Biochemist: The surface this antibody Fv covers is a patch of strands and loops, including the C-terminal tail, on the bacterial dimethylsulfoniopropionate lyase DddQ.

The target sequence is: MTSTMMKATRVLARAGVIVASLLTIPTAEAQQPAGITRTDLQRHDLSAPGREAVQVRVDIAPGKAFGRHSHPGEEIIYVLAGTFEYDIEGRPPATLKAGDVLFIPAGTIHAAKNVGDVTASELATYIVEKGTPLLTLAK

The starting Fv is: VH: QVQLQESGPGLVKPSQTLSLTCSFSGFSLNNSLSGVGWIRQPSGKGLEWLAHITADDDKDYNPSLKSRLTISKDTSKNQVSLKITSVTAADTAVYFCAHIHFAFAYLDYWGQGTLVTVSS VL: DIQMTQSTSSLSASVGDRVTITCRASQSISKYLNWYQQKPGKAVKLLIYYASDLASGVPSRFSGSGSGTDYTLTISSLQQEDFATYFCQQGYRLPLTFGQGTKLEIK

Predicted complex (target, then binder):
Amino acid sequence: MTSTMMKATRVLARAGVIVASLLTIPTAEAQQPAGITRTDLQRHDLSAPGREAVQVRVDIAPGKAFGRHSHPGEEIIYVLAGTFEYDIEGRPPATLKAGDVLFIPAGTIHAAKNVGDVTASELATYIVEKGTPLLTLAK
Amino acid sequence: QVQLQESGPGLVKPSQTLSLTCSFSGFSLNNSLSGVGWIRQPSGKGLEWLAHITADDDKDYNPSLKSRLTISKDTSKNQVSLKITSVTAADTAVYFCAHIHFAFAYLDYWGQGTLVTVSS
Amino acid sequence: DIQMTQSTSSLSASVGDRVTITCRASQSISKYLNWYQQKPGKAVKLLIYYASDLASGVPSRFSGSGSGTDYTLTISSLQQEDFATYFCQQGYRLPLTFGQGTKLEIK
Repeated sequence: MTSTMMKATRVLARAGVIVASLLTIPTAEAQQPAGITRTDLQRHDLSAPGREAVQVRVDIAPGKAFGRHSHPGEEIIYVLAGTFEYDIEGRPPATLKAGDVLFIPAGTIHAAKNVGDVTASELATYIVEKGTPLLTLAK
Repeated sequence: QVQLQESGPGLVKPSQTLSLTCSFSGFSLNNSLSGVGWIRQPSGKGLEWLAHITADDDKDYNPSLKSRLTISKDTSKNQVSLKITSVTAADTAVYFCAHIHFAFAYLDYWGQGTLVTVSS
Repeated sequence: DIQMTQSTSSLSASVGDRVTITCRASQSISKYLNWYQQKPGKAVKLLIYYASDLASGVPSRFSGSGSGTDYTLTISSLQQEDFATYFCQQGYRLPLTFGQGTKLEIK
């Protein structure tokens, strides 16, 4: 949860009413698992009906992991930095470094661990159903 | 700073619906990587996970009770509620709510629990 | 469902002892194993997650290890405040399940 701060706001005067600058109340940032940060980058409807693209940067501290989960669509990963080990159900574990890519089919249970000694980062692109939770725990 | 508190009826008669509310502070349900879950503990027995809910309204129920459970949230009040229908003496337990992190499905902050007794 | 078994229901030990509590899963859970401490009248406390990672604020005398189906919680030098019941829990697959608990009694 984030908070705090006043932003200077350009005031637009209207007939009969002058509106003072808005106080922008900082929103508390959602609590995230220890050592994992997800940063929302963009979200757009696709020309494919009922589908959207969501891009997120995921940062994982050394020795930390993102546990077993699935998505209601495909995930395309580009490793930006560090070293990940991916556990993908039905496949051998994969170790990926900066510049490597990975495709995860819809509904496939997977997990990711930072097996290096520096922060590992990935660009995650989700092609998923609109209106469905992006992340679900493995069942 | 993270706090959770259960409230419930204390005593419920058999066949009635048990309603529980978890009020929490120090976090909000606006993060798809975490949620609030319900766990119960019958006297002198182990812990049983019942259900959880996330900010994205992803809900999962223990299959052994799934037909009797309904979990819901009111994000404006920082509350999560659980209903258990058609209660029996087997539902007598201490009921806990807890914050759950999905990364490893761990429960890092718990309420103190509320005792619910099912008795005629 | 994945069953979690703590074969010892109670242990007695003295302050200063090294104590080991075991937990076995009915199938491999790939280190998705968490440990909790429950004291009478207190909220349950997370100690260890992912088999060996120490939760925030937990003293370093607590440690966890294991893989596959077999996991342990170790207290390297038992303190008076460690009198409690300890539960393991798997986070590998829903439904989440707990061991039945090991009560640690200090003598």

How should I read the mutants?

Structural biologist: Both the structures and the changes in binding are computed, not measured. HC and LC mark the antibody's heavy and light chains, each numbered sequentially. Every mutant is compared with the parent, meaning the best design so far.

Biochemist: What does LC Y92R, in CDR-L3, do?

Structural biologist: It is predicted to bind far worse. LC Tyr92 lies against target Arg68 and hydrogen-bonds to it through its own backbone. An arginine would put positive charge beside positive charge, but repulsion is only an inference, because the mutant cannot be placed reliably on the target.

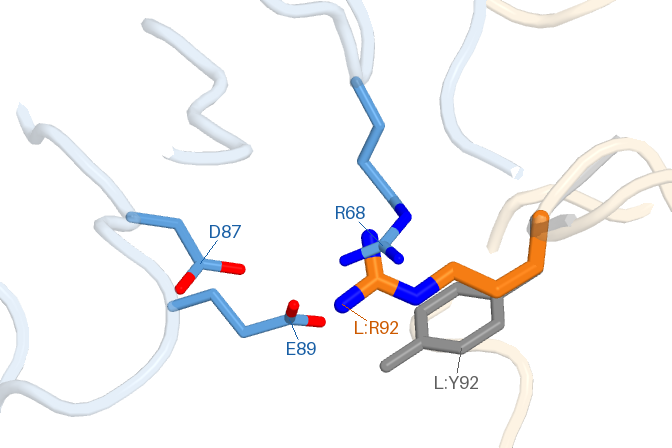
LC Y92R is overlaid on the parent's pose, with the old side chain gray, the new one orange, and target Arg68, Asp87 and Glu89 blue. Here and below, any dashes link polar atoms that lie close in one sampled model; only those that persist from model to model count as bonds in the text.

Biochemist: And HC D56L, in CDR-H2?

Structural biologist: Predicted binding is far worse. HC Asp56 only grazes target Pro133, and the leucine mutant has no dependable pose. So light a contact does not explain so large a loss.

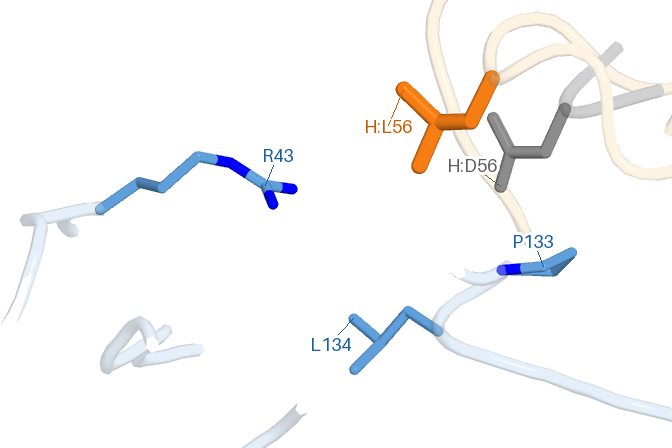
HC D56L is shown with target Arg43, Pro133 and Leu134.

Biochemist: What about HC D56I + LC R93K?

Structural biologist: The pair is predicted to bind far worse, with no trustworthy pose. In the parent, LC Arg93 of CDR-L3 forms a salt bridge with target Glu89 and hydrogen-bonds to the backbone of target Lys139, although it sits near the like charge of target Arg68. Lysine keeps the charge with different hydrogen-bonding geometry, but its effect cannot be separated from that of losing HC Asp56.

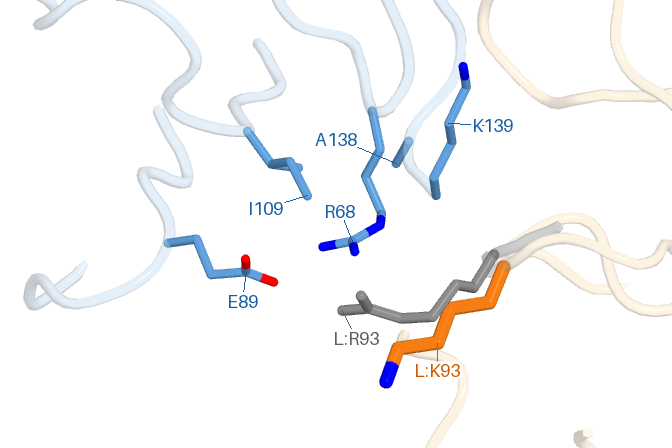
LC R93K is overlaid on the parent's pose beside target Arg68, Glu89, Ile109, Ala138 and Lys139.

Biochemist: How does HC D56Y fare?

Structural biologist: It too is predicted to bind far worse, and its placement is uncertain. Leucine, isoleucine and tyrosine all remove a negative charge and add bulk near target Pro133, so this position may need something small or acidic.

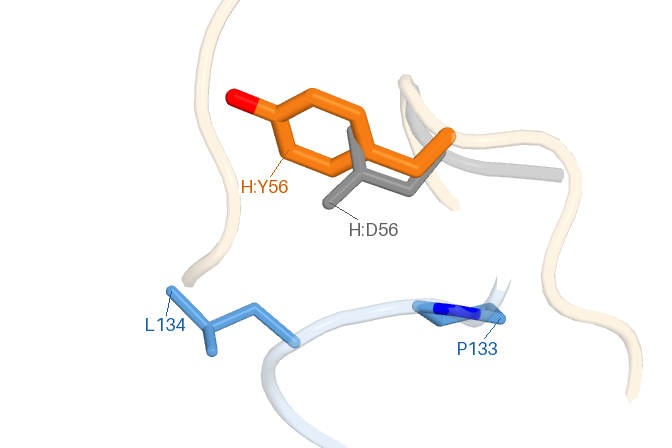
HC D56Y is overlaid on the parent's pose near target Pro133 and Leu134.

Biochemist: What happens with LC Y32D, in CDR-L1?

Structural biologist: This mutant is predicted to bind worse, so the starting design remains the parent. The tyrosine rests against target Arg68, which the aspartate hardly reaches. The pose shifts, with HC Ala103 meeting target Phe66 and HC Leu33 leaving target Pro33. I infer that a broad ring is worth more here than an opposite charge.

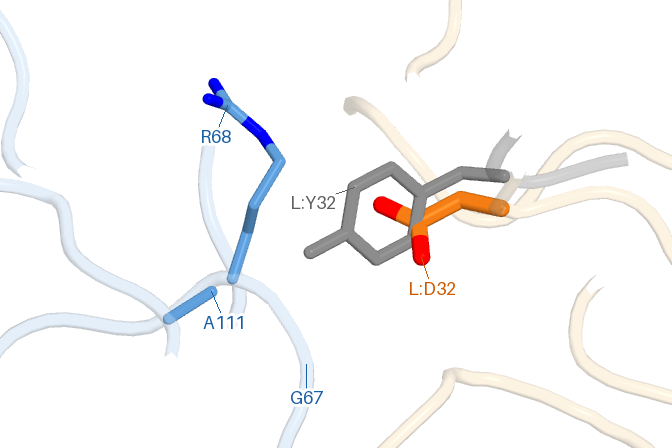
LC Y32D is shown with target Gly67, Arg68 and Ala111.

Biochemist: And HC F102L, in CDR-H3?

Structural biologist: It is predicted to bind better and becomes the parent. Both side chains make hydrophobic contact with target Leu137. Leucine may fit a little more easily in this setting, but the contacts do not reveal why it is preferred.

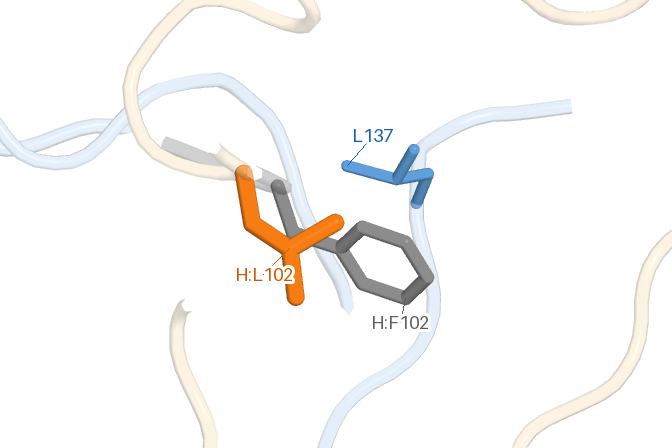
HC F102L is shown with target Leu137.

Biochemist: What does HC F104Y do in the same loop?

Structural biologist: The prediction is for better binding, and this replacement is carried forward too. The ring stays against target Ala65, and the tyrosine adds a hydrogen bond to that residue's backbone. The gain plausibly comes from giving a backbone group a polar partner while keeping the ring contact.

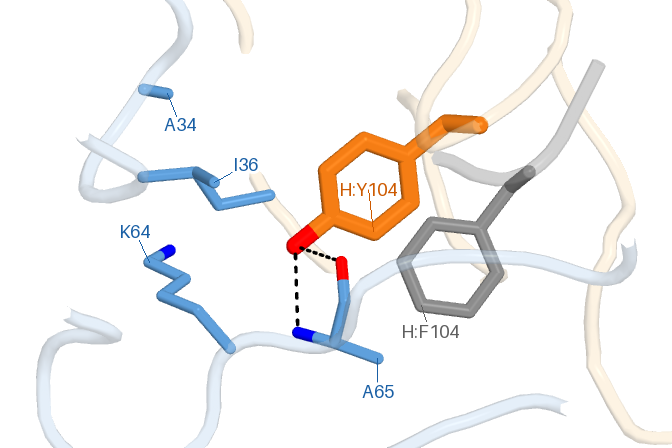
HC F104Y is shown with target Ala34, Ile36, Lys64 and Ala65.

Biochemist: What about HC D56L on this parent?

Structural biologist: Once more it is predicted to bind far worse. HC Asp56 now sits against target Pro133, whereas the mutant adopts a different pose in which the leucine just brushes target Ala65. That suggests the aspartate helps maintain the binding orientation, although how is unclear.

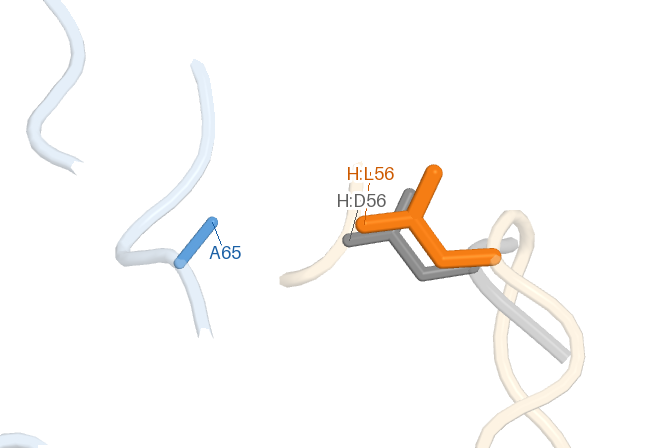
HC D56L is shown near target Ala65, with the parent overlaid on the mutant's pose.

Biochemist: And HC H101N, in CDR-H3?

Structural biologist: Predicted binding is about the same, so the histidine stays. Either residue contacts target Pro33. Elsewhere, HC Phe27 picks up target Ala30 and HC Asn31 hydrogen-bonds to the backbone of target Gln31, without evident benefit.

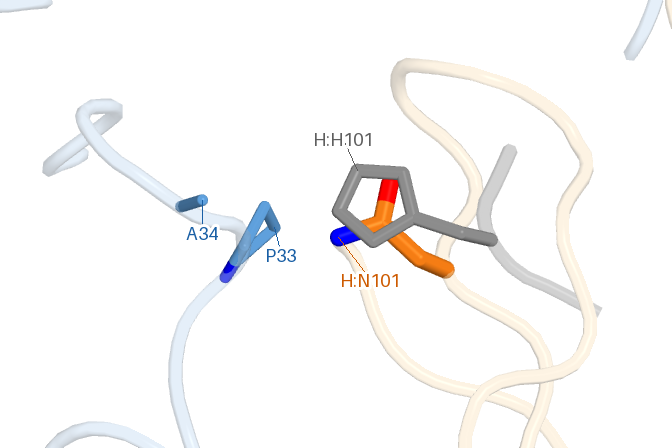
HC H101N is shown with target Pro33 and Ala34.

Biochemist: How about HC F27Y, in CDR-H1?

Structural biologist: It is predicted to bind much as the parent does and is not kept. The ring trades contact with target Gln31 for target Ala30, and the added hydroxyl finds no hydrogen-bond partner on the target.

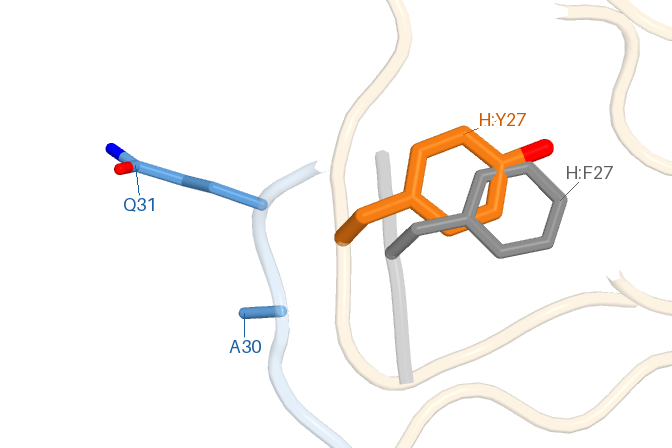
HC F27Y is shown with target Ala30 and Gln31.

Biochemist: What comes of HC F27R + LC Y49W?

Structural biologist: Together they are predicted to bind far worse. HC Arg27 loses target Gln31 and finds no lasting partner. In the framework, LC Tyr49 hydrogen-bonds to target Lys64, while the tryptophan gives up that bond and leans on target Ala34. HC Leu33 also loses target Ile36. Either replacement, or both, could be responsible.

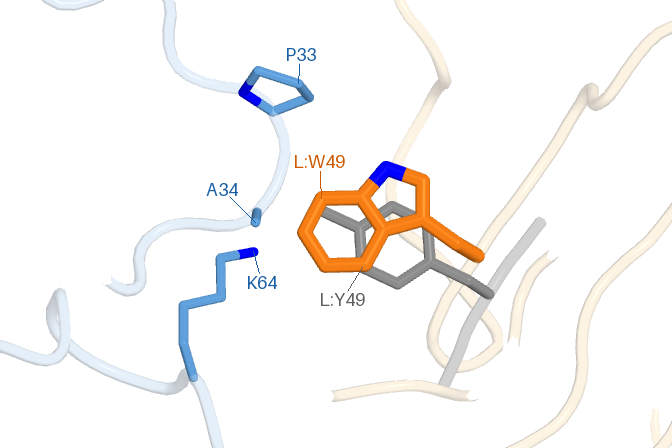
LC Y49W is shown with target Pro33, Ala34 and Lys64.

Biochemist: And LC Y32W?

Structural biologist: This one is predicted to bind far better and becomes the parent. The tyrosine covers target Gly67 and Arg68, and the tryptophan extends that coverage to target Ala65 and Phe66, although HC Leu33 loses target Ile36. Aspartate, tyrosine and tryptophan thus improve in order of size, which suggests that this stretch rewards a wide, flat face. Target Gly67, having no side chain, may let the ring come close.

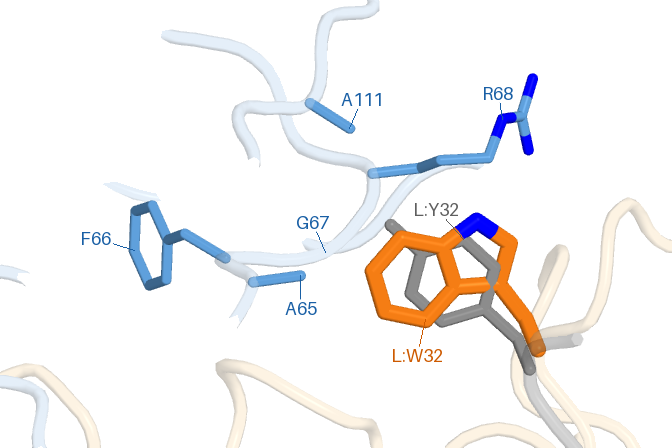
LC Y32W is shown with target Ala65, Phe66, Gly67, Arg68 and Ala111.

Biochemist: What does the reversal HC L102F do?

Structural biologist: It leaves predicted binding essentially unchanged, and the leucine is retained. Leucine touches target Leu135 and Leu137, and phenylalanine only the latter. The earlier advantage of leucine therefore seems to depend on the surrounding design.

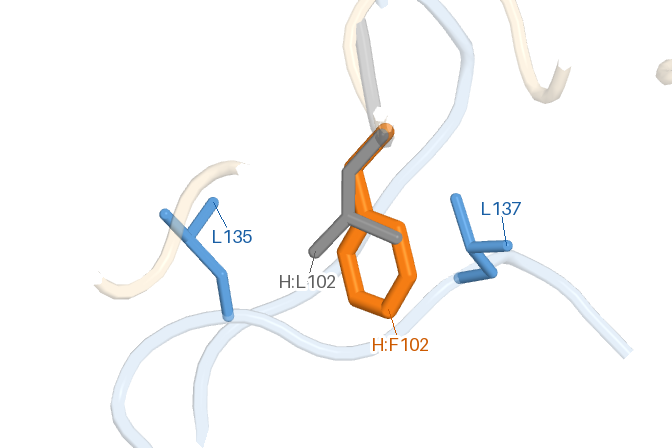
HC L102F is shown with target Leu135 and Leu137.

Biochemist: How does LC R93Y fare?

Structural biologist: It is predicted to bind about equally well, so the arginine stays. In this parent, LC Arg93 simply lies along target Lys139. The tyrosine hydrogen-bonds to target Arg68 and Glu89 and contacts target Arg68, Ala138 and Lys139. These extra interactions bring no clear gain, perhaps because the polar groups must give up water to make them.

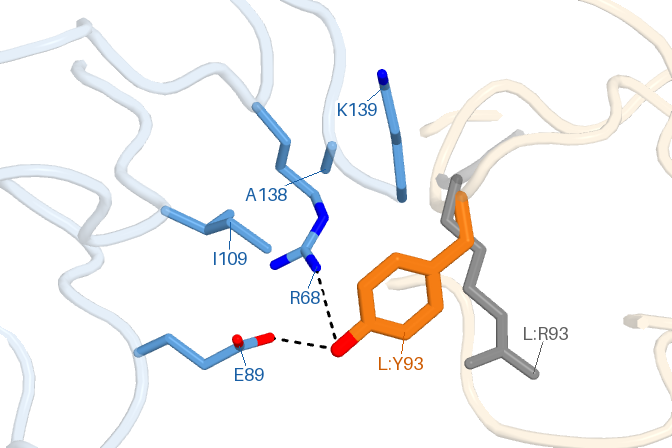
LC R93Y is shown with target Arg68, Glu89, Ile109, Ala138 and Lys139.

Biochemist: What about HC D60Q + HC H101F?

Structural biologist: The mutant is predicted to bind better, and both replacements enter the parent. In CDR-H2, HC Gln60 makes a hydrogen bond to target Lys139 in place of the aspartate's salt bridge. HC Phe101 keeps target Pro33 and exchanges target Gln32 for Ile36, a natural partner for a nonpolar ring.

Around them, HC Asp58 gains a hydrogen bond to target Thr136, HC Tyr104 and LC Tyr49 reach target Ala34, and LC Trp32 loses target Arg68. Neither replacement appears alone, so the credit belongs to the pair.

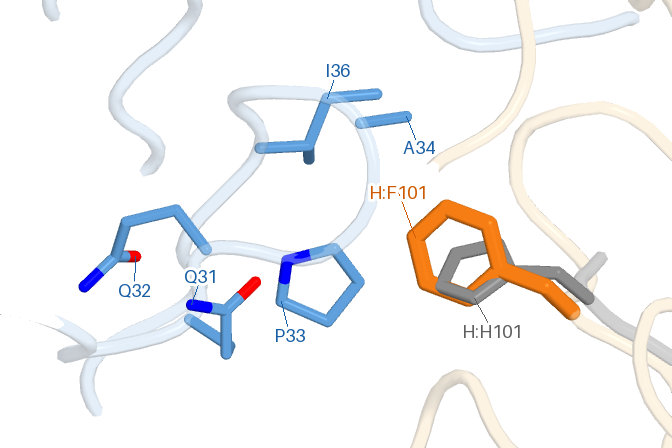
HC H101F is shown with target Gln31, Gln32, Pro33, Ala34 and Ile36.

Biochemist: And HC F101N + LC Y49L?

Structural biologist: Far worse binding is predicted, and the parent stands. HC Asn101 keeps target Pro33 but loses Ile36. LC Leu49 makes no consistent contact, giving up both target Ala34 and the hydrogen bond to target Lys64. HC Tyr104 also leaves target Ala34, and LC Trp32 leaves target Phe66. New contacts from HC Ser34 to target Gln31, and from HC Ala103 and Tyr104 to target Pro33, do not compensate.

Both mutants lacking LC Tyr49 fare badly, which hints that its hydrogen bond matters, but each carries another replacement.

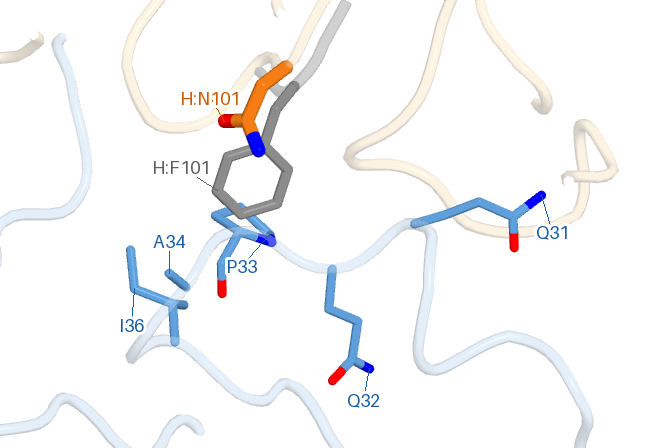
HC F101N is shown with target Gln31, Gln32, Pro33, Ala34 and Ile36.

Biochemist: Which design comes out best overall?

Structural biologist: The one carrying HC D60Q + HC H101F + HC F102L + HC F104Y + LC Y32W. It is predicted to bind far better than the start, and its interface is modelled with confidence.

Its sequence is: VH: QVQLQESGPGLVKPSQTLSLTCSFSGFSLNNSLSGVGWIRQPSGKGLEWLAHITADDDKQYNPSLKSRLTISKDTSKNQVSLKITSVTAADTAVYFCAHIFLAYAYLDYWGQGTLVTVSS VL: DIQMTQSTSSLSASVGDRVTITCRASQSISKWLNWYQQKPGKAVKLLIYYASDLASGVPSRFSGSGSGTDYTLTISSLQQEDFATYFCQQGYRLPLTFGQGTKLEIK

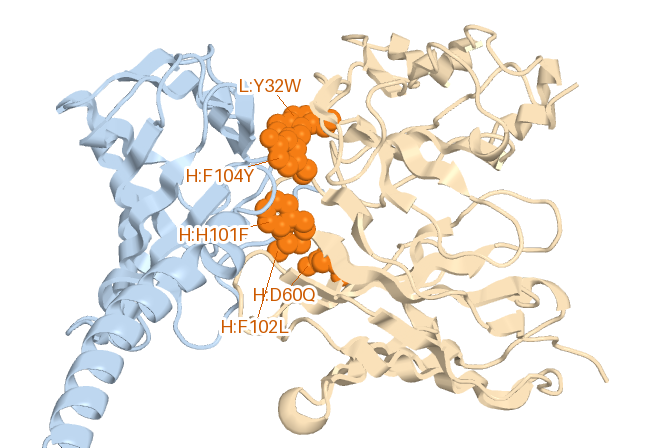
The whole final complex is shown with the target pale blue, the binder pale orange, and side chains that differ from the start as orange spheres.

Biochemist: So what does this target want from a binder?

Structural biologist: The predictions favor aromatic cover over target Ala65 to Arg68. That means a broad tryptophan at LC 32, a tyrosine at HC 104 to bond with the backbone of target Ala65, and LC Tyr92 against target Arg68.

They also favor nonpolar side chains on the hydrophobic patches. HC 102 takes leucine, or in some settings phenylalanine, against target Leu137. HC Phe101 covers target Pro33 and Ile36, though its benefit is seen only together with HC Gln60, which bonds to target Lys139. HC Asp58 and LC Leu94 also hold the target's tail in the model, but no mutant tests them.

The predictions argue for keeping HC Asp56 beside target Pro133 and, less certainly, LC Tyr49 on target Lys64. They argue against bulky, uncharged residues at HC 56, arginine at LC 92 and aspartate at LC 32. Tyrosine is tolerated at HC 27 and LC 93, and the latter shows that more contacts need not mean better predicted binding.